Changing a minibinder against Arp2/3 complex subunit 3

The target was subunit 3 of the actin-related protein 2/3 complex, which nucleates branched actin filaments, here from a flowering plant. The site combined a helical surface of aromatic and basic residues, nearby loops and a strand close to the C-terminus.

The target sequence: MVYHSSFVDEEGVTKACGCPLLPLKSHIKGPAPVSEQDKTDIVDEAITFFRANVFFTNFDIKSPADKLLIYLTFYINVALKRLEGCRTLAVGTKAIINLGLEDIPVPGETGFPFPGLFSLPQSQDEAELFRNYLKQVREETSGRLLSVAYRANGTPNKWWLAFAKRKFMNVVVL

The starting binder, 74 residues long: QKKIRINNGFFGGTYIFDSASEAAEGAFKFLDQFVEKVKEENDEDEDEDDSELEEFLKEMKKYIKEFEKELEKQ

Structure prediction before any mutation:
């Protein structure tokens, strides 16, 4: 069992690769519609649910928004691994910037982490739209992750960084 | 009742439980072990704030109770 996204059946939301391009509370340039700063977005959900969803259960999909949630959970795990040993917010910020410079594969390309979970793009335009959305949502997630992984004085929050070694946990009803 | 399998990603191991209640008990034990390990690895943290641990525990214990309830439905 897993916490699922609340963004079920969002009307008027563009999809790419079978994934709804949900609005973001973001000033970062990209294709996401802008969400109001006082509302919860998918990035807030990914961070809020991360520790419970990876500590006790594996992911399952109840709606298309859960595809984005699982992708962001994967991304948070990668980001935390890059933050391992980064003793201050300043060092951690540099490590996350370097992660953001890496190429971002889309479904069908080598290195995409979830073969078969997302639909293949039907055109180059769809592929680039999804790539740009992933770039935007990853960058936003990185910024918010740094604010929970480090305290106000710039030292690490160990109850977040302990998850740098976290692997997905499987719960199966036999 | 169906058996429940939990693979523990932090310490390794596969655990099989005969009921939702036993699976929840196992999850509470895994949480305690995780907390103990994190404290052991960071026992020199002079800036430690117990409110971070309290928030973390509240979050995880709430989840384990919900987890048990969902397993009982199956």
């Amino acid at each position: 069992m897993v916490y699922h996204s609340s963004f079920v059946d969002e009307e008027g939301v563009t999809k790419a690769c079978g994934c709804p391009l949900l609005p973001l509370k973001s000033h970062i340039k990209g294709p996401a519609p802008v969400s109001e700063q006082d509302k919860t977005d998918i990035v807030d959900e990914a961070i809020t649910f991360f520790r419970a969803n990876v500590f006790f259960t594996n992911f399952d999909i109840k709606s298309p928004a859960d595809k984005l949630l699982i992708y962001l959970t994967f991304y948070i795990n990668v980001a935390l691994k890059r933050l391992e040993g980064c003793r201050t917010l300043a060092v951690g910020t540099k490590a996350i910037i370097n992660l953001g410079l890496e190429d971002i594969p889309v479904p069908g390309e080598t290195g995409f982490p979830f073969p078969g979970l997302f639909s293949l793009p039907q055109s180059q335009d769809e592929a680039e739209l999804f790539r740009n959305y992933l770039k935007q949502v990853r960058e936003e997630t990185s910024g918010r992750l740094l604010s929970v992984a480090y305290r106000a004085n710039g030292t690490p929050n160990k109850w977040w960084l302990a998850f740098a070694k976290r692997k997905f946990m499987n719960v199966v009803v036999l | 009742q169906k058996k429940i399998r939990i693979n523990n990603g932090f310490f390794g191991g596969t655990y099989i439980f005969d009921s939702a209640s036993e699976a929840a008990e196992g999850a509470f034990k895994f949480l305690d072990q995780f907390v103990e390990k994190v404290k052991e690895e960071n026992d020199e943290d002079e800036d430690e704030d117990d409110s971070e641990l309290e928030e973390f525990l509240k979050e995880m214990k709430k989840y384990i109770k919900e987890f048990e309830k969902e397993l009982e439905k199956q």

Every structure and every effect on binding described here was computed, and none was measured. Each mutant was made from the incumbent, the best design up to then, and compared with it.

The first mutant, Ile4→Glu in the binder's first strand with Leu31→Phe in its first helix, was a poorer predicted binder and was dropped. The old residues had only grazed the target, and neither replacement made a steady contact. The binder shifted, however, and lost backbone hydrogen bonds to target Val172 and Leu174, which may explain the decline.

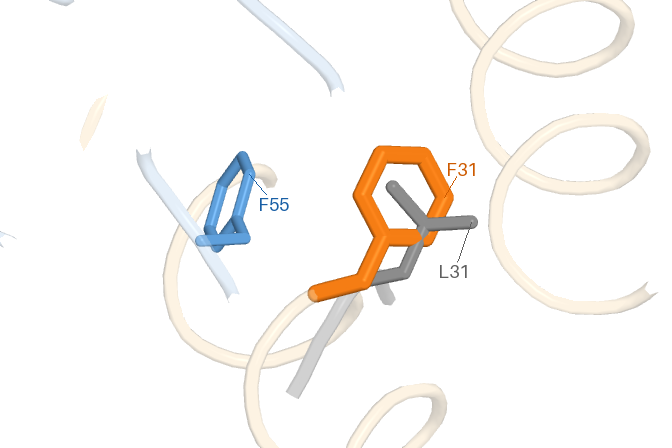
Leu31→Phe near target Phe55, with the old side chain gray, the new one orange and target residues blue. Here and below, any dashes link polar atoms that lie close in one sampled model; the text goes by what most predictions agree on, which may be fewer bonds.

Phe10→Ile, in the loop after the first strand, and Leu53→Tyr, in the second helix, together scored above the start and became the incumbent. Position 10 traded target Phe55 for Phe168, while position 53 stayed against target Trp159. Binder Glu41 also gained a salt bridge to target Arg166. The smaller isoleucine may have seated the loop better, though either change could have been responsible.

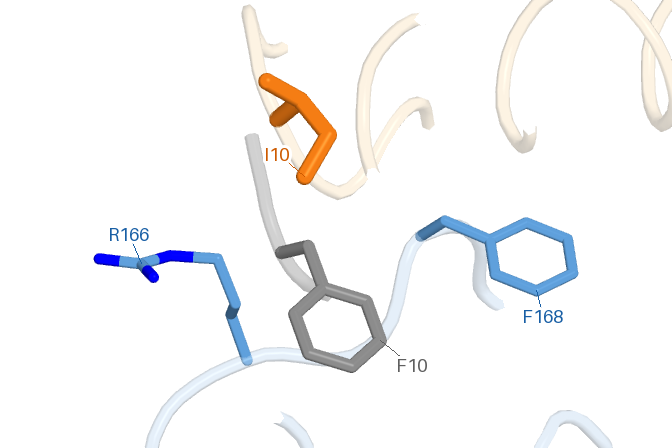
Phe10→Ile with target Arg166 and Phe168, the old binder laid onto the new pose.

Lys62→Ile, Tyr63→Leu and Glu70→Asp, all in the second helix, were predicted to impair binding greatly and were discarded. Leucine kept contact with target Tyr3 and Ala52 but lost Arg51 and the tyrosine's hydrogen bond to the backbone of target Thr48. Neither Ile62 nor Asp70 held a steady contact, and binder Leu31 came away from target Phe168.

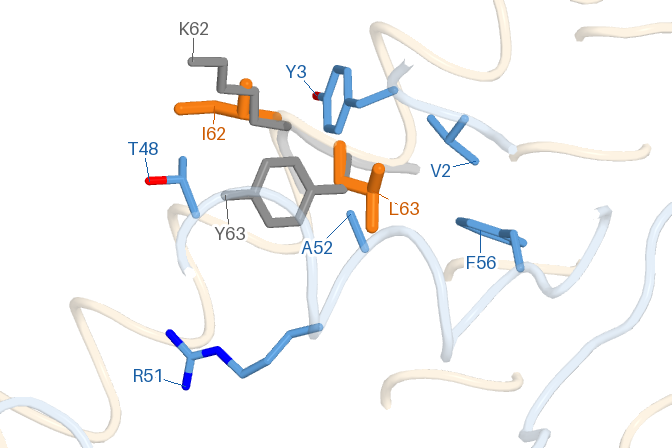
Tyr63→Leu and Lys62→Ile, with target residues including Tyr3, Thr48 and Ala52.

Val38→Asp with Phe67→Trp scored far below the incumbent, and the binder could no longer be placed reliably. In the first helix, Val38 had nestled among target Lys158, Trp159 and Ala162, where burying a carboxylate would probably be costly. In the second, tryptophan may have been too bulky for the spot against target Phe56, Met169 and Val171.

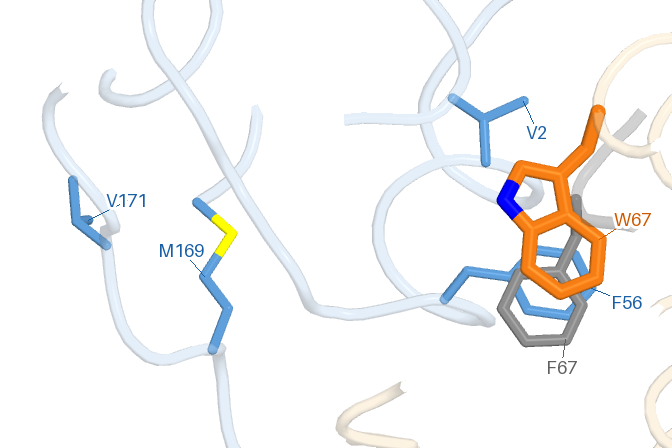
Phe67→Trp with target Val2, Phe56, Met169 and Val171.

Glu52→Asp and Tyr63→Phe, a conservative pair in the second helix, were computed to be unfavorable and were not kept. Aspartate preserved the salt bridge to target Arg151, whereas phenylalanine lacked the hydroxyl that had bonded to target Thr48. Farther away, binder Gly9 lost its backbone hydrogen bond to target Phe168.

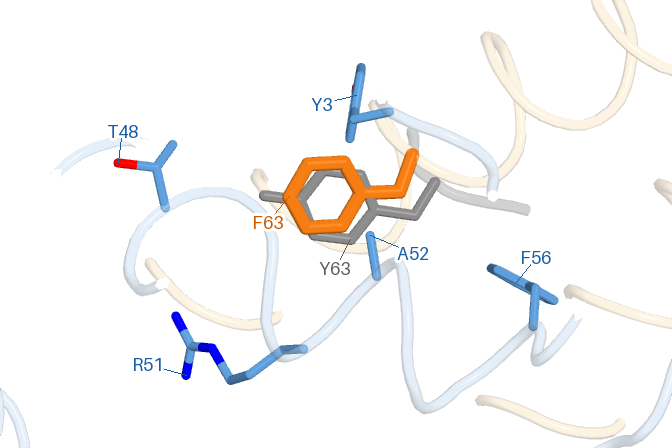
Tyr63→Phe among target Tyr3, Thr48, Arg51, Ala52 and Phe56.

Phe34→Asn with Tyr63→Asn gave a much poorer predicted binder, leaving the incumbent in place. No dependable binding arrangement emerged. From the first helix, Phe34 had reached target Ala162, Phe163, Arg166 and Phe168, so exchanging a ring on each helix for a small amide plausibly removed too much nonpolar surface.

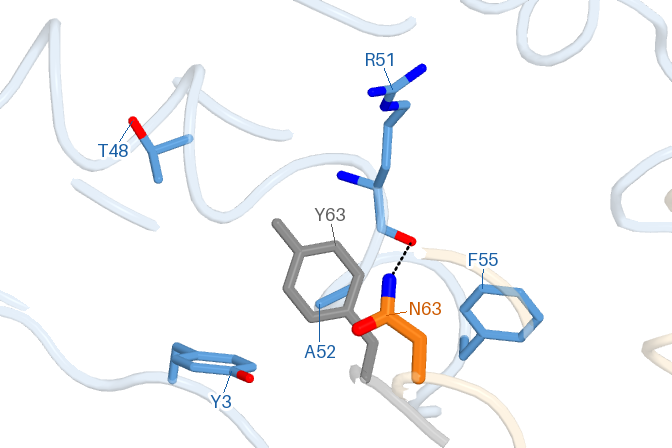
Tyr63→Asn among target Tyr3, Thr48, Arg51, Ala52 and Phe55.

Phe56→Val and Met60→Lys, in the binder's second helix, were computed to be strongly unfavorable and were rejected. Valine still met target Trp159 but fell short of Phe163. Methionine had rested against target Arg51, while lysine found no steady partner, perhaps because the two positive charges repelled.

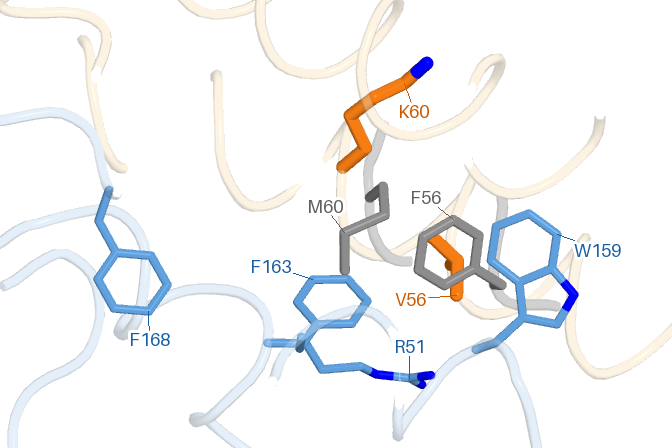
Binder Phe56→Val and Met60→Lys with target Arg51, Trp159, Phe163 and Phe168.

Glu52→Asp, Glu59→Val and Tyr63→Ala were together predicted to improve binding, and all three were carried forward. Asp52 held the salt bridge to target Arg151 and added contact with Asn157. Val59 gave up a salt bridge to target Arg51, and Ala63 touched only target Ala52. Those losses do not explain a gain, although binder Lys2, Lys3 and Asn8 picked up contacts along the target's C-terminal stretch. The tyrosine's hydrogen bond was evidently dispensable in this combination.

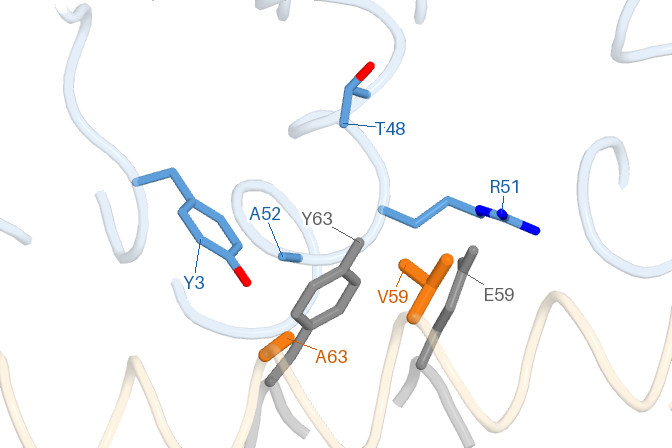
Tyr63→Ala and Glu59→Val with target Tyr3, Thr48, Arg51 and Ala52.

Arg5→Phe, Phe30→Trp and Ala63→Val scored far below this new incumbent. In the strand, position 5 lost its backbone hydrogen bond to target Val172 and its contact with Leu174. In the first helix, position 30 moved from target Met169 to Phe55 and Phe56, while Val63 added target Tyr3. Loosened strand pairing is a plausible cause, since binder Lys2, Lys3 and Ile6 lost contacts too.

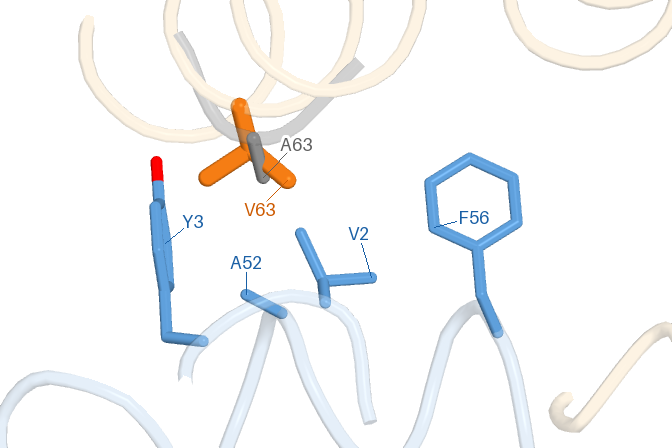
Ala63→Val with target Val2, Tyr3, Ala52 and Phe56.

Asn7→Asp with Phe67→Lys was a better predicted binder and took over as the incumbent. In the strand, Asp7 kept the backbone pairing with target Asn170 and added another hydrogen bond to it. Lys67 lost target Val2 but still lay against Phe56 and Val171, presumably using its hydrocarbon stem. Binder Ile16 and Leu71 also gained contact with target Leu174 and Val171, respectively.

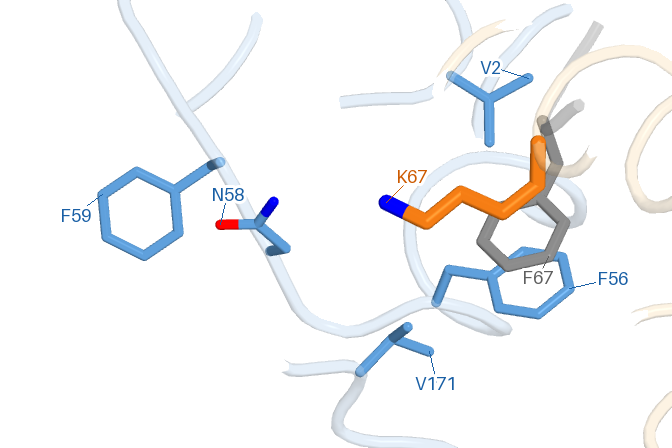
Phe67→Lys with target residues including Val2, Phe56 and Val171.

Glu41→Asp and Ile64→Arg, one in each helix, were predicted to impair binding sharply and were set aside. Asp41 maintained the salt bridge to target Lys165, but Arg64 only brushed target Phe56, where isoleucine had packed. Putting a charge in place of that hydrophobic contact seems the likelier cause.

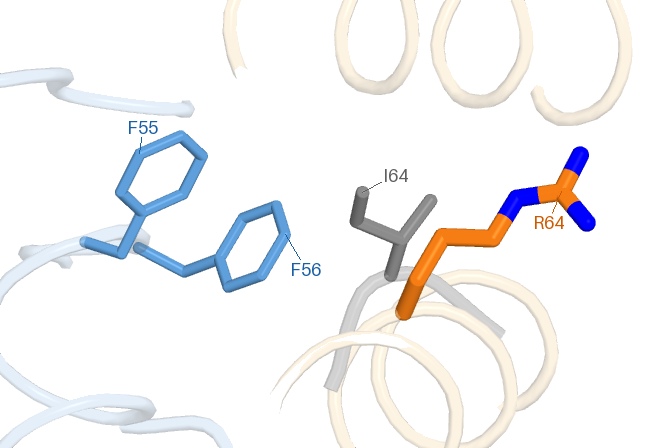
Ile64→Arg beside target Phe55 and Phe56.

Asp7→Asn, Tyr53→Leu and Lys67→Phe, each a return to the starting residue, scored below the incumbent. The extra hydrogen bond to target Asn170 disappeared, while Leu53 still met target Trp159 and Phe67 regained target Val2. This agreed with the earlier gains without showing which change mattered most.

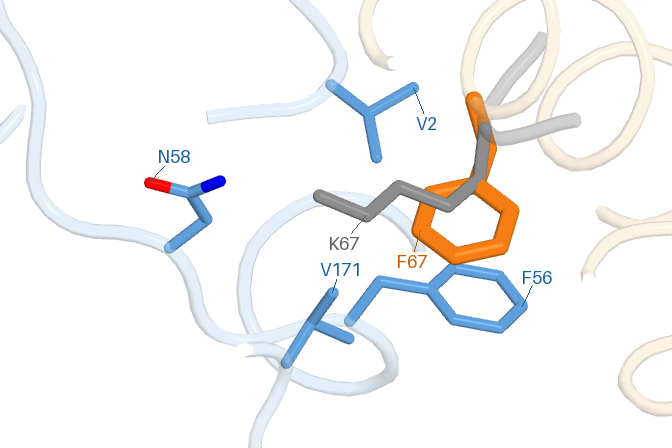
Lys67→Phe with target Val2, Phe56, Asn58 and Val171.

The mutant carrying Asn8→Tyr, Gly9→Trp and Lys37→Tyr was computed to be unfavorable and went no further. At the strand's end, Tyr8 left target Met169 for Phe55 and Phe56, and Trp9 bonded to the backbone of target Phe55 instead of Phe168. Tyr37 removed a positive charge near target Lys165. The binder shifted and its Lys3 lost hold of target Leu174, suggesting that the new aromatic contacts came at the expense of strand pairing.

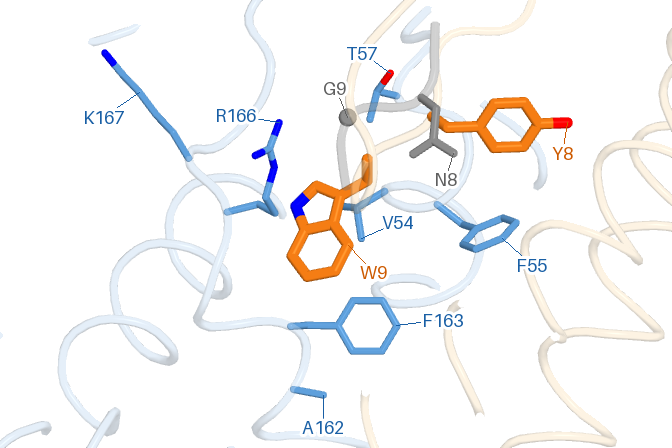
Gly9→Trp and Asn8→Tyr near target Phe55, Phe163 and Arg166, the old binder laid onto the new pose.

Asp7→Ser, Asp49→Met and Asp52→Ser scored about level with the incumbent, which stayed. Ser7 kept only the backbone bond to target Asn170, Ser52 lost the salt bridge to target Arg151, and loop position 49 had no steady contact before or after. Neither lost interaction appeared essential here.

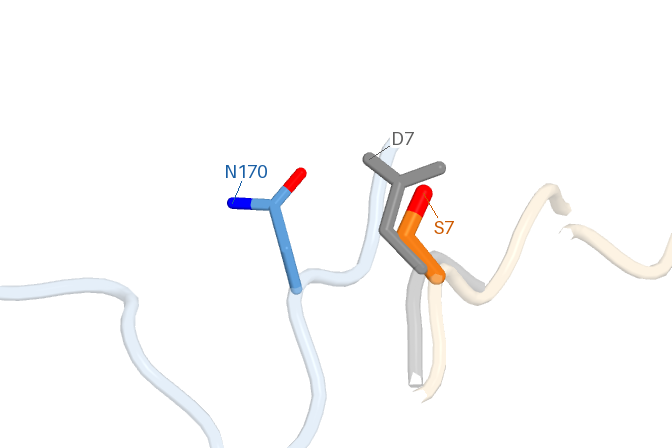
Asp7→Ser beside target Asn170.

Gly9→Ala, Leu31→Ile and Glu46→Gln made a poorer predicted binder and were not adopted. Ala9 kept the backbone bond to target Phe168 and added Lys167, Ile31 settled against target Phe55, and loop position 46 lost a glancing contact with target Lys158. These local contacts do not explain the result, but elsewhere binder Ile10 lost target Met169 and binder Met60 lost target Phe163.

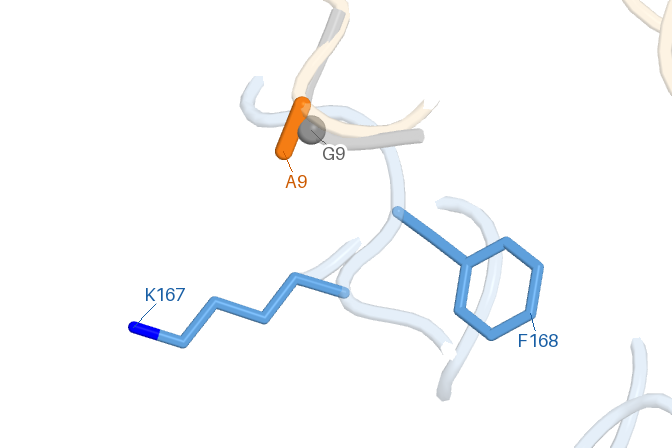
Gly9→Ala with target Lys167 and Phe168.

The best design overall therefore carried Asn7→Asp, Phe10→Ile, Glu52→Asp, Leu53→Tyr, Glu59→Val, Tyr63→Ala and Phe67→Lys. It was a far better predicted binder than the start, with a confidently modelled interface.

Its sequence: QKKIRIDNGIFGGTYIFDSASEAAEGAFKFLDQFVEKVKEENDEDEDEDDSDYEEFLKVMKKAIKEKEKELEKQ

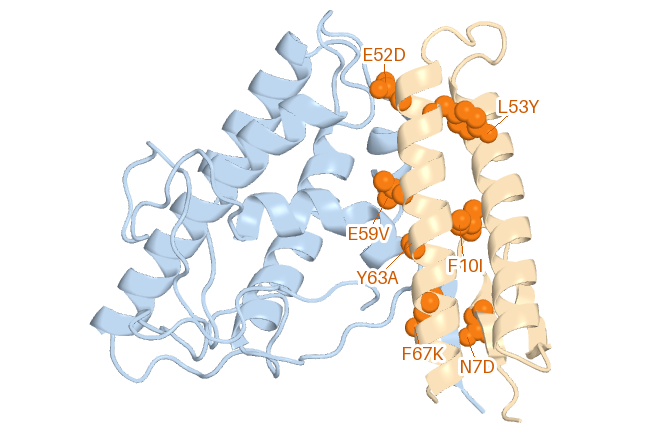
The whole final complex, with the target pale blue, the binder pale orange and side chains that differ from the start as orange spheres.

Against this target, the predictions favored a binder that paired its backbone with the C-terminal stretch, through binder positions 3, 5, 7 and 9, and covered the neighboring aromatic surface with two helices. Binder Phe34, Val38, Tyr53, Phe56 and Met60 supplied nonpolar surface around target Trp159 and Phe163, while binder Ile64 and Lys67 covered target Phe56. The best combination had glycine at 9, isoleucine at 10 and a small alanine at 63, with aspartate or serine acceptable at 7 and 52. Acidic residues met target Arg51, Arg151 and Lys165, though the salt bridges from binder positions 52 and 59 could be given up.

The predictions disfavored mutants that put charged or small polar residues at binder positions 34, 38, 60 and 64, shortened the side chain at 56, or placed large rings at 5, 8 and 9. Because every mutant combined changes, these single-position preferences remain inferences. Across them, a new local contact was a poor guide when strand pairing or hydrophobic packing slipped elsewhere.